Designing a nanobody against a WxL domain-containing protein

A phenylalanine sits on a loop of our target, a WxL domain-containing protein from Streptosporangiaceae, offering its ring beside a proline and near strands that carry charged side chains. What should a nanobody set against this surface? Every structure and effect here is computed, and none has been confirmed by experiment.

Target sequence: MTLTELTSSFTLTGVPRDVVTTAAPVTMRVTTNNFAGYTVTVQPTTPNLLPSIAGSTDVIPASLLEVSGPAQVGTFTPLNPGTPVVVDTKPSASASTGDVIANNYRITIPFVRPDIYRGTLNYIATTL

Starting nanobody: QVQLVESGGGLVQAGASLRLSCAASGSSFGSPTATVGWYRQAPGKQRELVAAIILRHGYANYADSVKGRFTISRDRAKNMVYLQMNSLKPEDTAVYYCNFGIKEGSYKIESWGQGTQVTVSS

In silico complex, binder last:
Amino acid sequence: MTLTELTSSFTLTGVPRDVVTTAAPVTMRVTTNNFAGYTVTVQPTTPNLLPSIAGSTDVIPASLLEVSGPAQVGTFTPLNPGTPVVVDTKPSASASTGDVIANNYRITIPFVRPDIYRGTLNYIATTL
Amino acid sequence: QVQLVESGGGLVQAGASLRLSCAASGSSFGSPTATVGWYRQAPGKQRELVAAIILRHGYANYADSVKGRFTISRDRAKNMVYLQMNSLKPEDTAVYYCNFGIKEGSYKIESWGQGTQVTVSS
Repeated sequence: MTLTELTSSFTLTGVPRDVVTTAAPVTMRVTTNNFAGYTVTVQPTTPNLLPSIAGSTDVIPASLLEVSGPAQVGTFTPLNPGTPVVVDTKPSASASTGDVIANNYRITIPFVRPDIYRGTLNYIATTL
Repeated sequence: QVQLVESGGGLVQAGASLRLSCAASGSSFGSPTATVGWYRQAPGKQRELVAAIILRHGYANYADSVKGRFTISRDRAKNMVYLQMNSLKPEDTAVYYCNFGIKEGSYKIESWGQGTQVTVSS
């Protein structure tokens, strides 16, 4: 089983109180011949998105970032540093060319100082 | 449309506490992207943000002047937002307004309450 062609980064830009969503989805390809199927999960690697300006102590909790993949069925689920969020589940093998999966991300911008807040998300595909 | 009613203001001495309440009605209050802010305006001054909360997450932010003294909270079952104000100072004297908002692209809803007066005597 492989997870390939994962979008390497995305940016959500706004001012406090803006609800912003990815303009282009995060996409990936899952390839497996496991007939029991697969699950794709996402988890932030740290509990907070970290500021870029030297000396800033403002952070954004990673749980303010919300994901919508096929498993969300049109809703958004907050990320969780302690528990991976399931973004897709398929009870069968992928197509022979692989399955393309799209996730969108949303955040309600909190009242933090203007900065670039960064974090890393870990995507894992697992056979069932 | 969301309608907001503030209560809990009054006249108190410096060092006292007050708890402001914001009662909300309307279906938009349950939106997963809604935010509520407490703003205040002293005579001759611009309205300023005091505290804000993202209703779904419960994540709160505060103006520097009130950090450690004020706490915003919500009760989603009762459609209530609260501002607990401790260690009040004369400079906290203002009319306090509750504000509800959704700013999702071109979809924007904003509602203001009528305000509640807080007066802190020295």

Numbering runs sequentially along each chain and follows no antibody scheme. Each trial alters the baseline, our best design so far, and every substitution is in the binder.

Should we expect Asn61Thr, in CDR2, to boost binding? Result: yes, a boost is predicted, and this becomes the baseline. Like asparagine, threonine lies against that phenylalanine, target Phe111, and hydrogen-bonds to its backbone. Nearby, binder His57 trades a hydrogen bond to target Glu66 for one to Ser63. These contacts offer no clear reason for the gain.

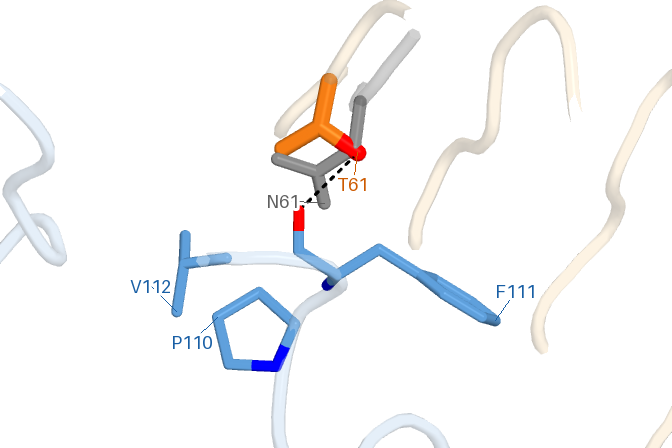
Asn61Thr beside target Pro110, Phe111 and Val112, with the old side chain gray, the new one orange and target residues blue. Each close-up shows one of several predicted models, with close polar atoms joined by dashes; the discussion ignores those that don't recur across predictions.

True or false: does Val36Met/Gly101Leu weaken the binder? Result: false, it is predicted to bind more strongly, and we keep both substitutions. In CDR3, Leu101 rests against target Arg17, which glycine only grazed, and framework Tyr39 gains a hydrogen bond to the same arginine. Met36 in CDR1 remains as marginal a contact as valine. Leucine may help by covering the arginine's hydrocarbon stem, though the paired change cannot establish that.

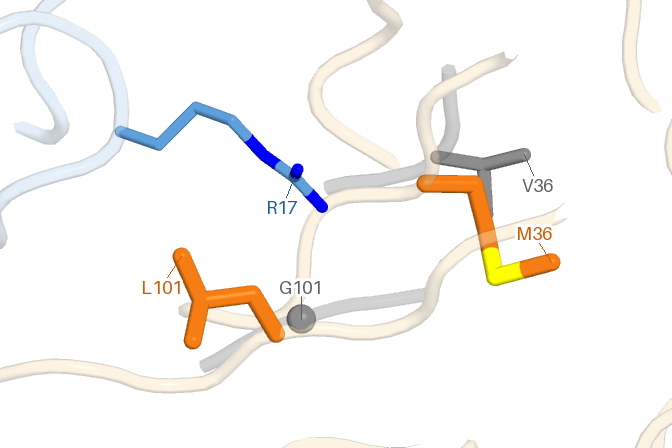
Gly101Leu and Val36Met near target Arg17.

Would the Tyr59Phe/Gly105Asn variant bind less well than the baseline? Result: no, about as well in the prediction, so the baseline stays. Phe59 in CDR2 loses tyrosine's hydrogen bond to the backbone of target Val59, but its ring still covers target Pro61, Leu64 and Pro110. The hydroxyl thus seems dispensable. Position 105 in CDR3 merely brushes target Val19 either way.

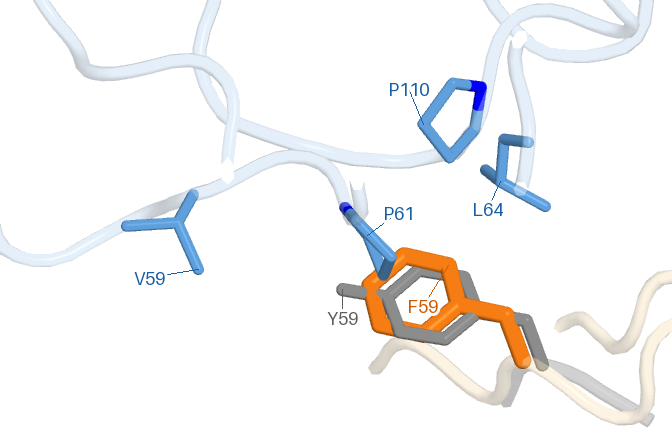
Tyr59Phe among target Val59, Pro61, Leu64 and Pro110.

Is Arg56Ile/Thr61Trp bad news for binding? Result: yes, predicted binding suffers, and we keep neither. Arg56 in CDR2 forms a salt bridge with target Glu66 and a hydrogen bond to the Phe76 backbone, whereas isoleucine finds no lasting partner. Trp61 touches target Pro110 and Phe111 but gives up threonine's backbone hydrogen bond. Either polar loss could be responsible.

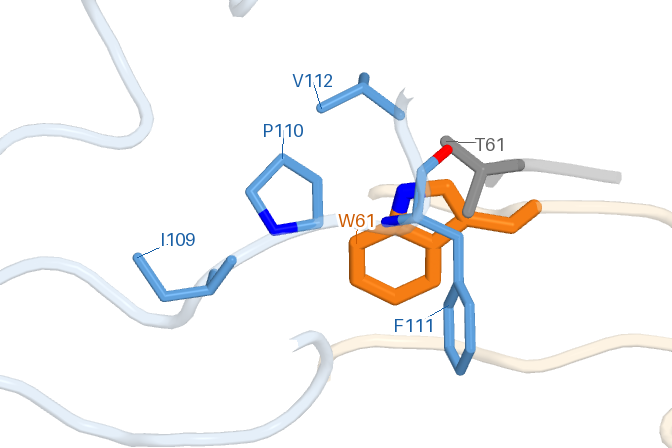
Thr61Trp beside target Ile109, Pro110, Phe111 and Val112.

Would Ile102Gln compromise the binder's hold? Result: yes, the modelled hold loosens, so isoleucine stays. Neither side chain at this CDR3 position keeps steady contact with the target, leaving the decline unexplained. Perhaps isoleucine supports the loop's own shape.

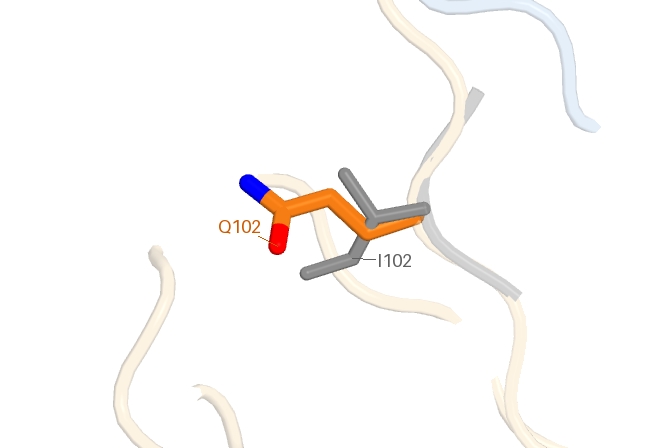
Ile102Gln, with no target residue close enough to draw.

Should we expect Tyr59Ser/Lys103Asn to boost binding? Result: no, a steep decline is predicted, and the pair is dropped. Little Ser59 reaches only target Leu64, abandoning both prolines. In CDR3, Asn103 keeps the backbone pairing with target Val19 but reduces lysine's salt bridge with Asp18 to a hydrogen bond. Binder Arg56 also loses its salt bridge. Lost nonpolar cover and lost charge pairing may both contribute.

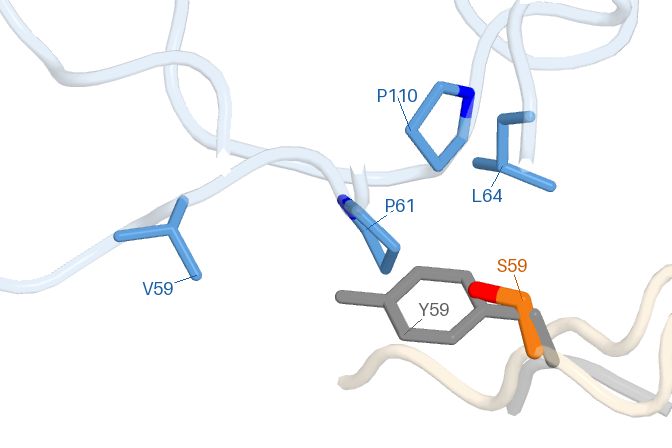
Tyr59Ser among target Val59, Pro61, Leu64 and Pro110.

True or false: does Ala52Val/Gly58Asp, in CDR2, weaken the binder? Result: false, predicted binding strengthens, and both join the baseline. Alanine scarcely reaches target Phe111, while valine nestles against both Phe111 and Arg17. Binder position 58 has no steady target contact before or after. Filling the space between ring and arginine is the likelier explanation, although valine is not tested alone.

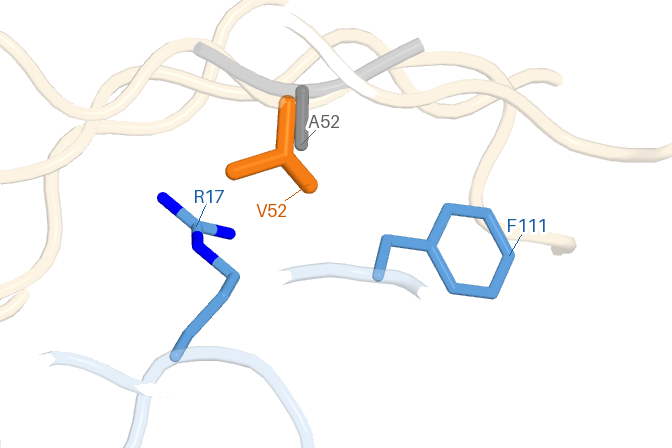
Ala52Val with target Arg17 and Phe111.

Would the Asn99Tyr/Leu101Ile variant bind less well? Result: yes, far less well by prediction, so the baseline stands. Both new CDR3 residues touch target Arg17, and Tyr99 still hydrogen-bonds to it. However, Asn99's backbone-mediated bond disappears, as do the arginine's hydrogen bonds with binder Thr35 and its contact with Val52. A bulky ring or a differently branched side chain may disturb this close arrangement.

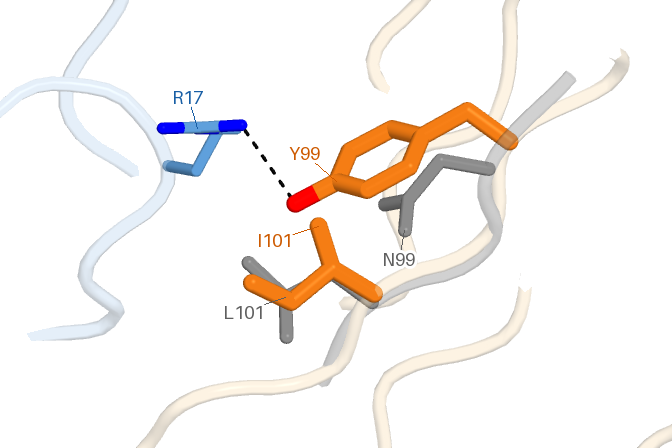
Asn99Tyr and Leu101Ile around target Arg17.

Is Ile54Val/Tyr59His bad news for binding? Result: no, the predicted news is neutral, and nothing is carried forward. Val54 in CDR2 keeps isoleucine's contact with target Thr108 but falls short of Pro110. His59 covers target Pro61, Leu64 and Pro110 as tyrosine does, suggesting again that a flat ring is what suits this patch.

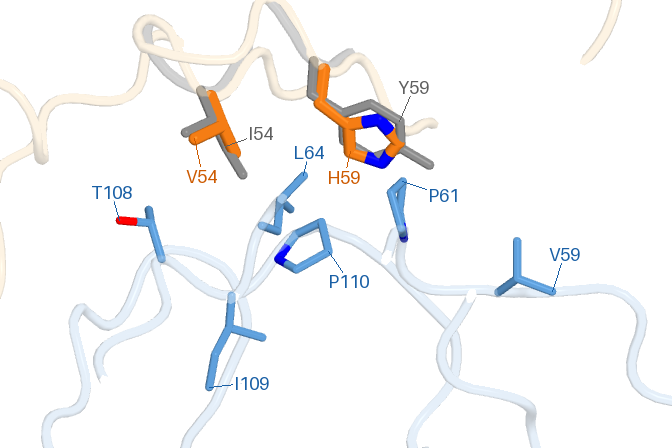
Tyr59His and Ile54Val near target Val59, Pro61, Leu64, Thr108, Ile109 and Pro110.

Would Ile54Phe compromise the hold? Result: yes, the computed hold weakens greatly, and we retain isoleucine. Phenylalanine adds target Leu64 to the existing Thr108 and Pro110 contacts. Yet binder Arg56 loses its hydrogen bond to the target Phe76 backbone, and His57 loses its bond to Glu66. The ring probably crowds its neighbors, so touching more of the target need not help.

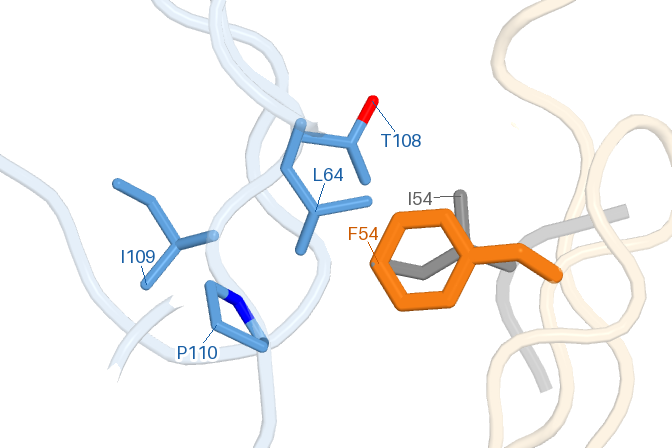
Ile54Phe against target Leu64, Thr108, Ile109 and Pro110.

Should we expect Thr33Arg, in CDR1, to boost binding? Result: no, little change is predicted, and threonine stays. Threonine lies against target Val19 and Arg106, while arginine keeps only Val19. The new positive charge finds no salt bridge, and the lost contact apparently costs little.

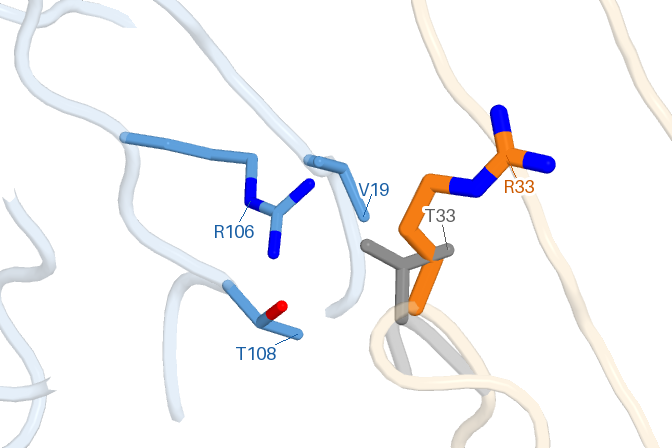
Thr33Arg near target Val19, Arg106 and Thr108.

True or false: does Ile54Glu/Glu104Val weaken the binder? Result: true, predicted binding falls sharply, and both are discarded. The variant has no reliable modelled placement, so we can reason only from the old contacts. Glu54 would bring charge to isoleucine's snug spot against target Thr108 and Pro110. Val104 in CDR3 could not make glutamate's side-chain hydrogen bond to target Thr21. Burying a charge is a plausible cause, but an unproven one.

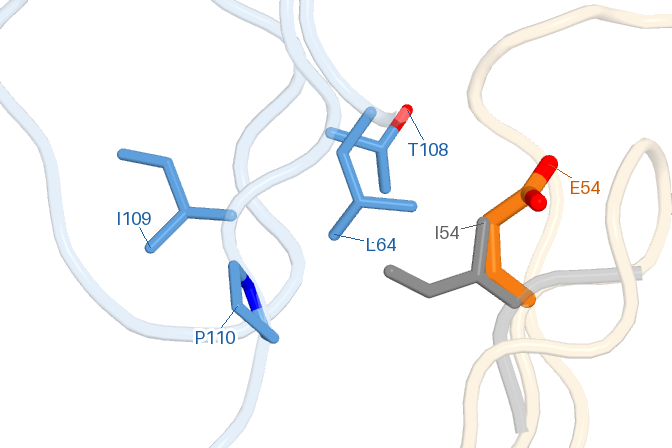
Ile54Glu laid onto the baseline's pose, near target Leu64, Thr108, Ile109 and Pro110.

Would the Val52Asp/Leu101Gln variant bind less well? Result: yes, it is predicted to, and the baseline holds. Asp52 forms a salt bridge with target Arg17 while still touching Phe111, and Gln101 adds a hydrogen bond to the arginine. But binder Tyr39 loses its bond to Arg17, and Thr61 its bond to the Phe111 backbone. The new polar pairings may not repay the cost of stripping water from these side chains.

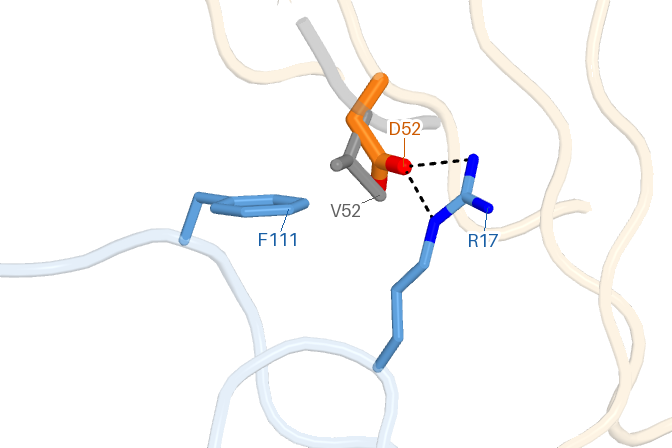
Val52Asp with target Arg17 and Phe111.

Is Thr33Ile/Glu104Tyr bad news for binding? Result: no, predicted binding hardly moves, and we adopt neither. Ile33 preserves threonine's contacts with target Val19 and Arg106. Tyr104 still meets Val19 and leans on target Thr21 instead of hydrogen-bonding to it. Both positions appear to tolerate a change of chemistry.

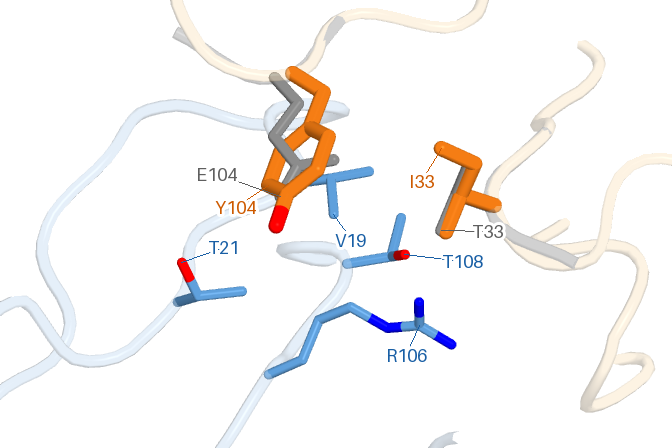
Thr33Ile and Glu104Tyr near target Val19, Thr21, Arg106 and Thr108.

Would Leu101Ile/Lys103Asn compromise the hold? Result: yes, severely in the prediction, so both are set aside. The binder shifts position, and neither new residue keeps a steady target contact. Gone are leucine's contact with target Arg17, lysine's salt bridge with Asp18 and the backbone pairing with Val19. Each substitution has now appeared in two large losses, though never alone.

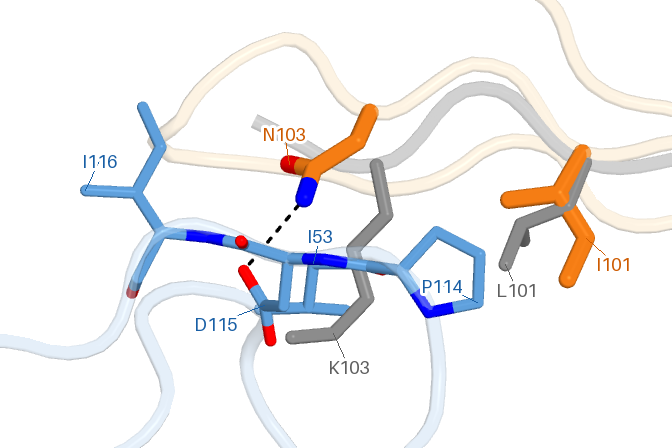
Lys103Asn and Leu101Ile, with the old binder laid onto the new pose, near target Ile53, Pro114, Asp115 and Ile116.

The best design overall carries Val36Met/Ala52Val/Gly58Asp/Asn61Thr/Gly101Leu. It is predicted to bind far better than the starting nanobody, with a confidently modelled interface.

Final nanobody: QVQLVESGGGLVQAGASLRLSCAASGSSFGSPTATMGWYRQAPGKQRELVAVIILRHDYATYADSVKGRFTISRDRAKNMVYLQMNSLKPEDTAVYYCNFLIKEGSYKIESWGQGTQVTVSS

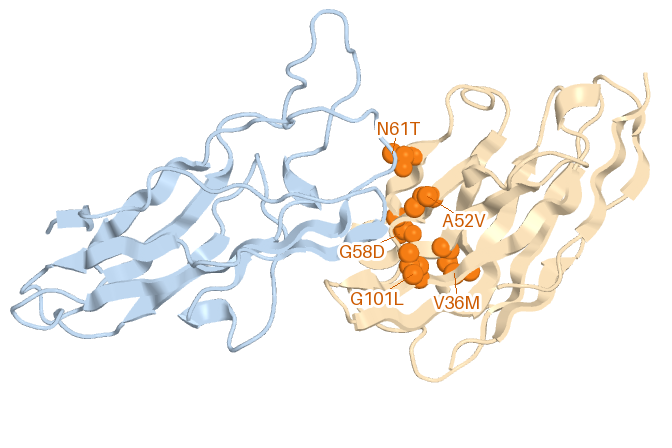
The final complex, with the target pale blue, the binder pale orange and side chains that differ from the start as orange spheres.

So what does this target want? Around its Arg17, the predictions favor hydrogen bonds from binder Thr35, Tyr39 and Asn99, with nonpolar cover from Val52 and Leu101. At target Phe111, they favor compact Thr61 bonding to the backbone, while binder Leu49, Val52 and Ala63 meet the ring. They also favor a ring at binder position 59 and a modest aliphatic side chain at 54. The favored design pairs binder Arg56 with target Glu66 and Lys103 with Asp18, and its framework Asp64 and Lys67 bridge to target Arg113 and Asp58.

Binder positions 33 and 104 look more forgiving. The clearest predicted changes to avoid are phenylalanine at 54 and glutamine at 102, each costly alone. Paired trials also caution against charge at 52 or 54, serine at 59, bulky rings at 61 or 99, isoleucine or glutamine at 101, and removing the positive charge at 56 or 103.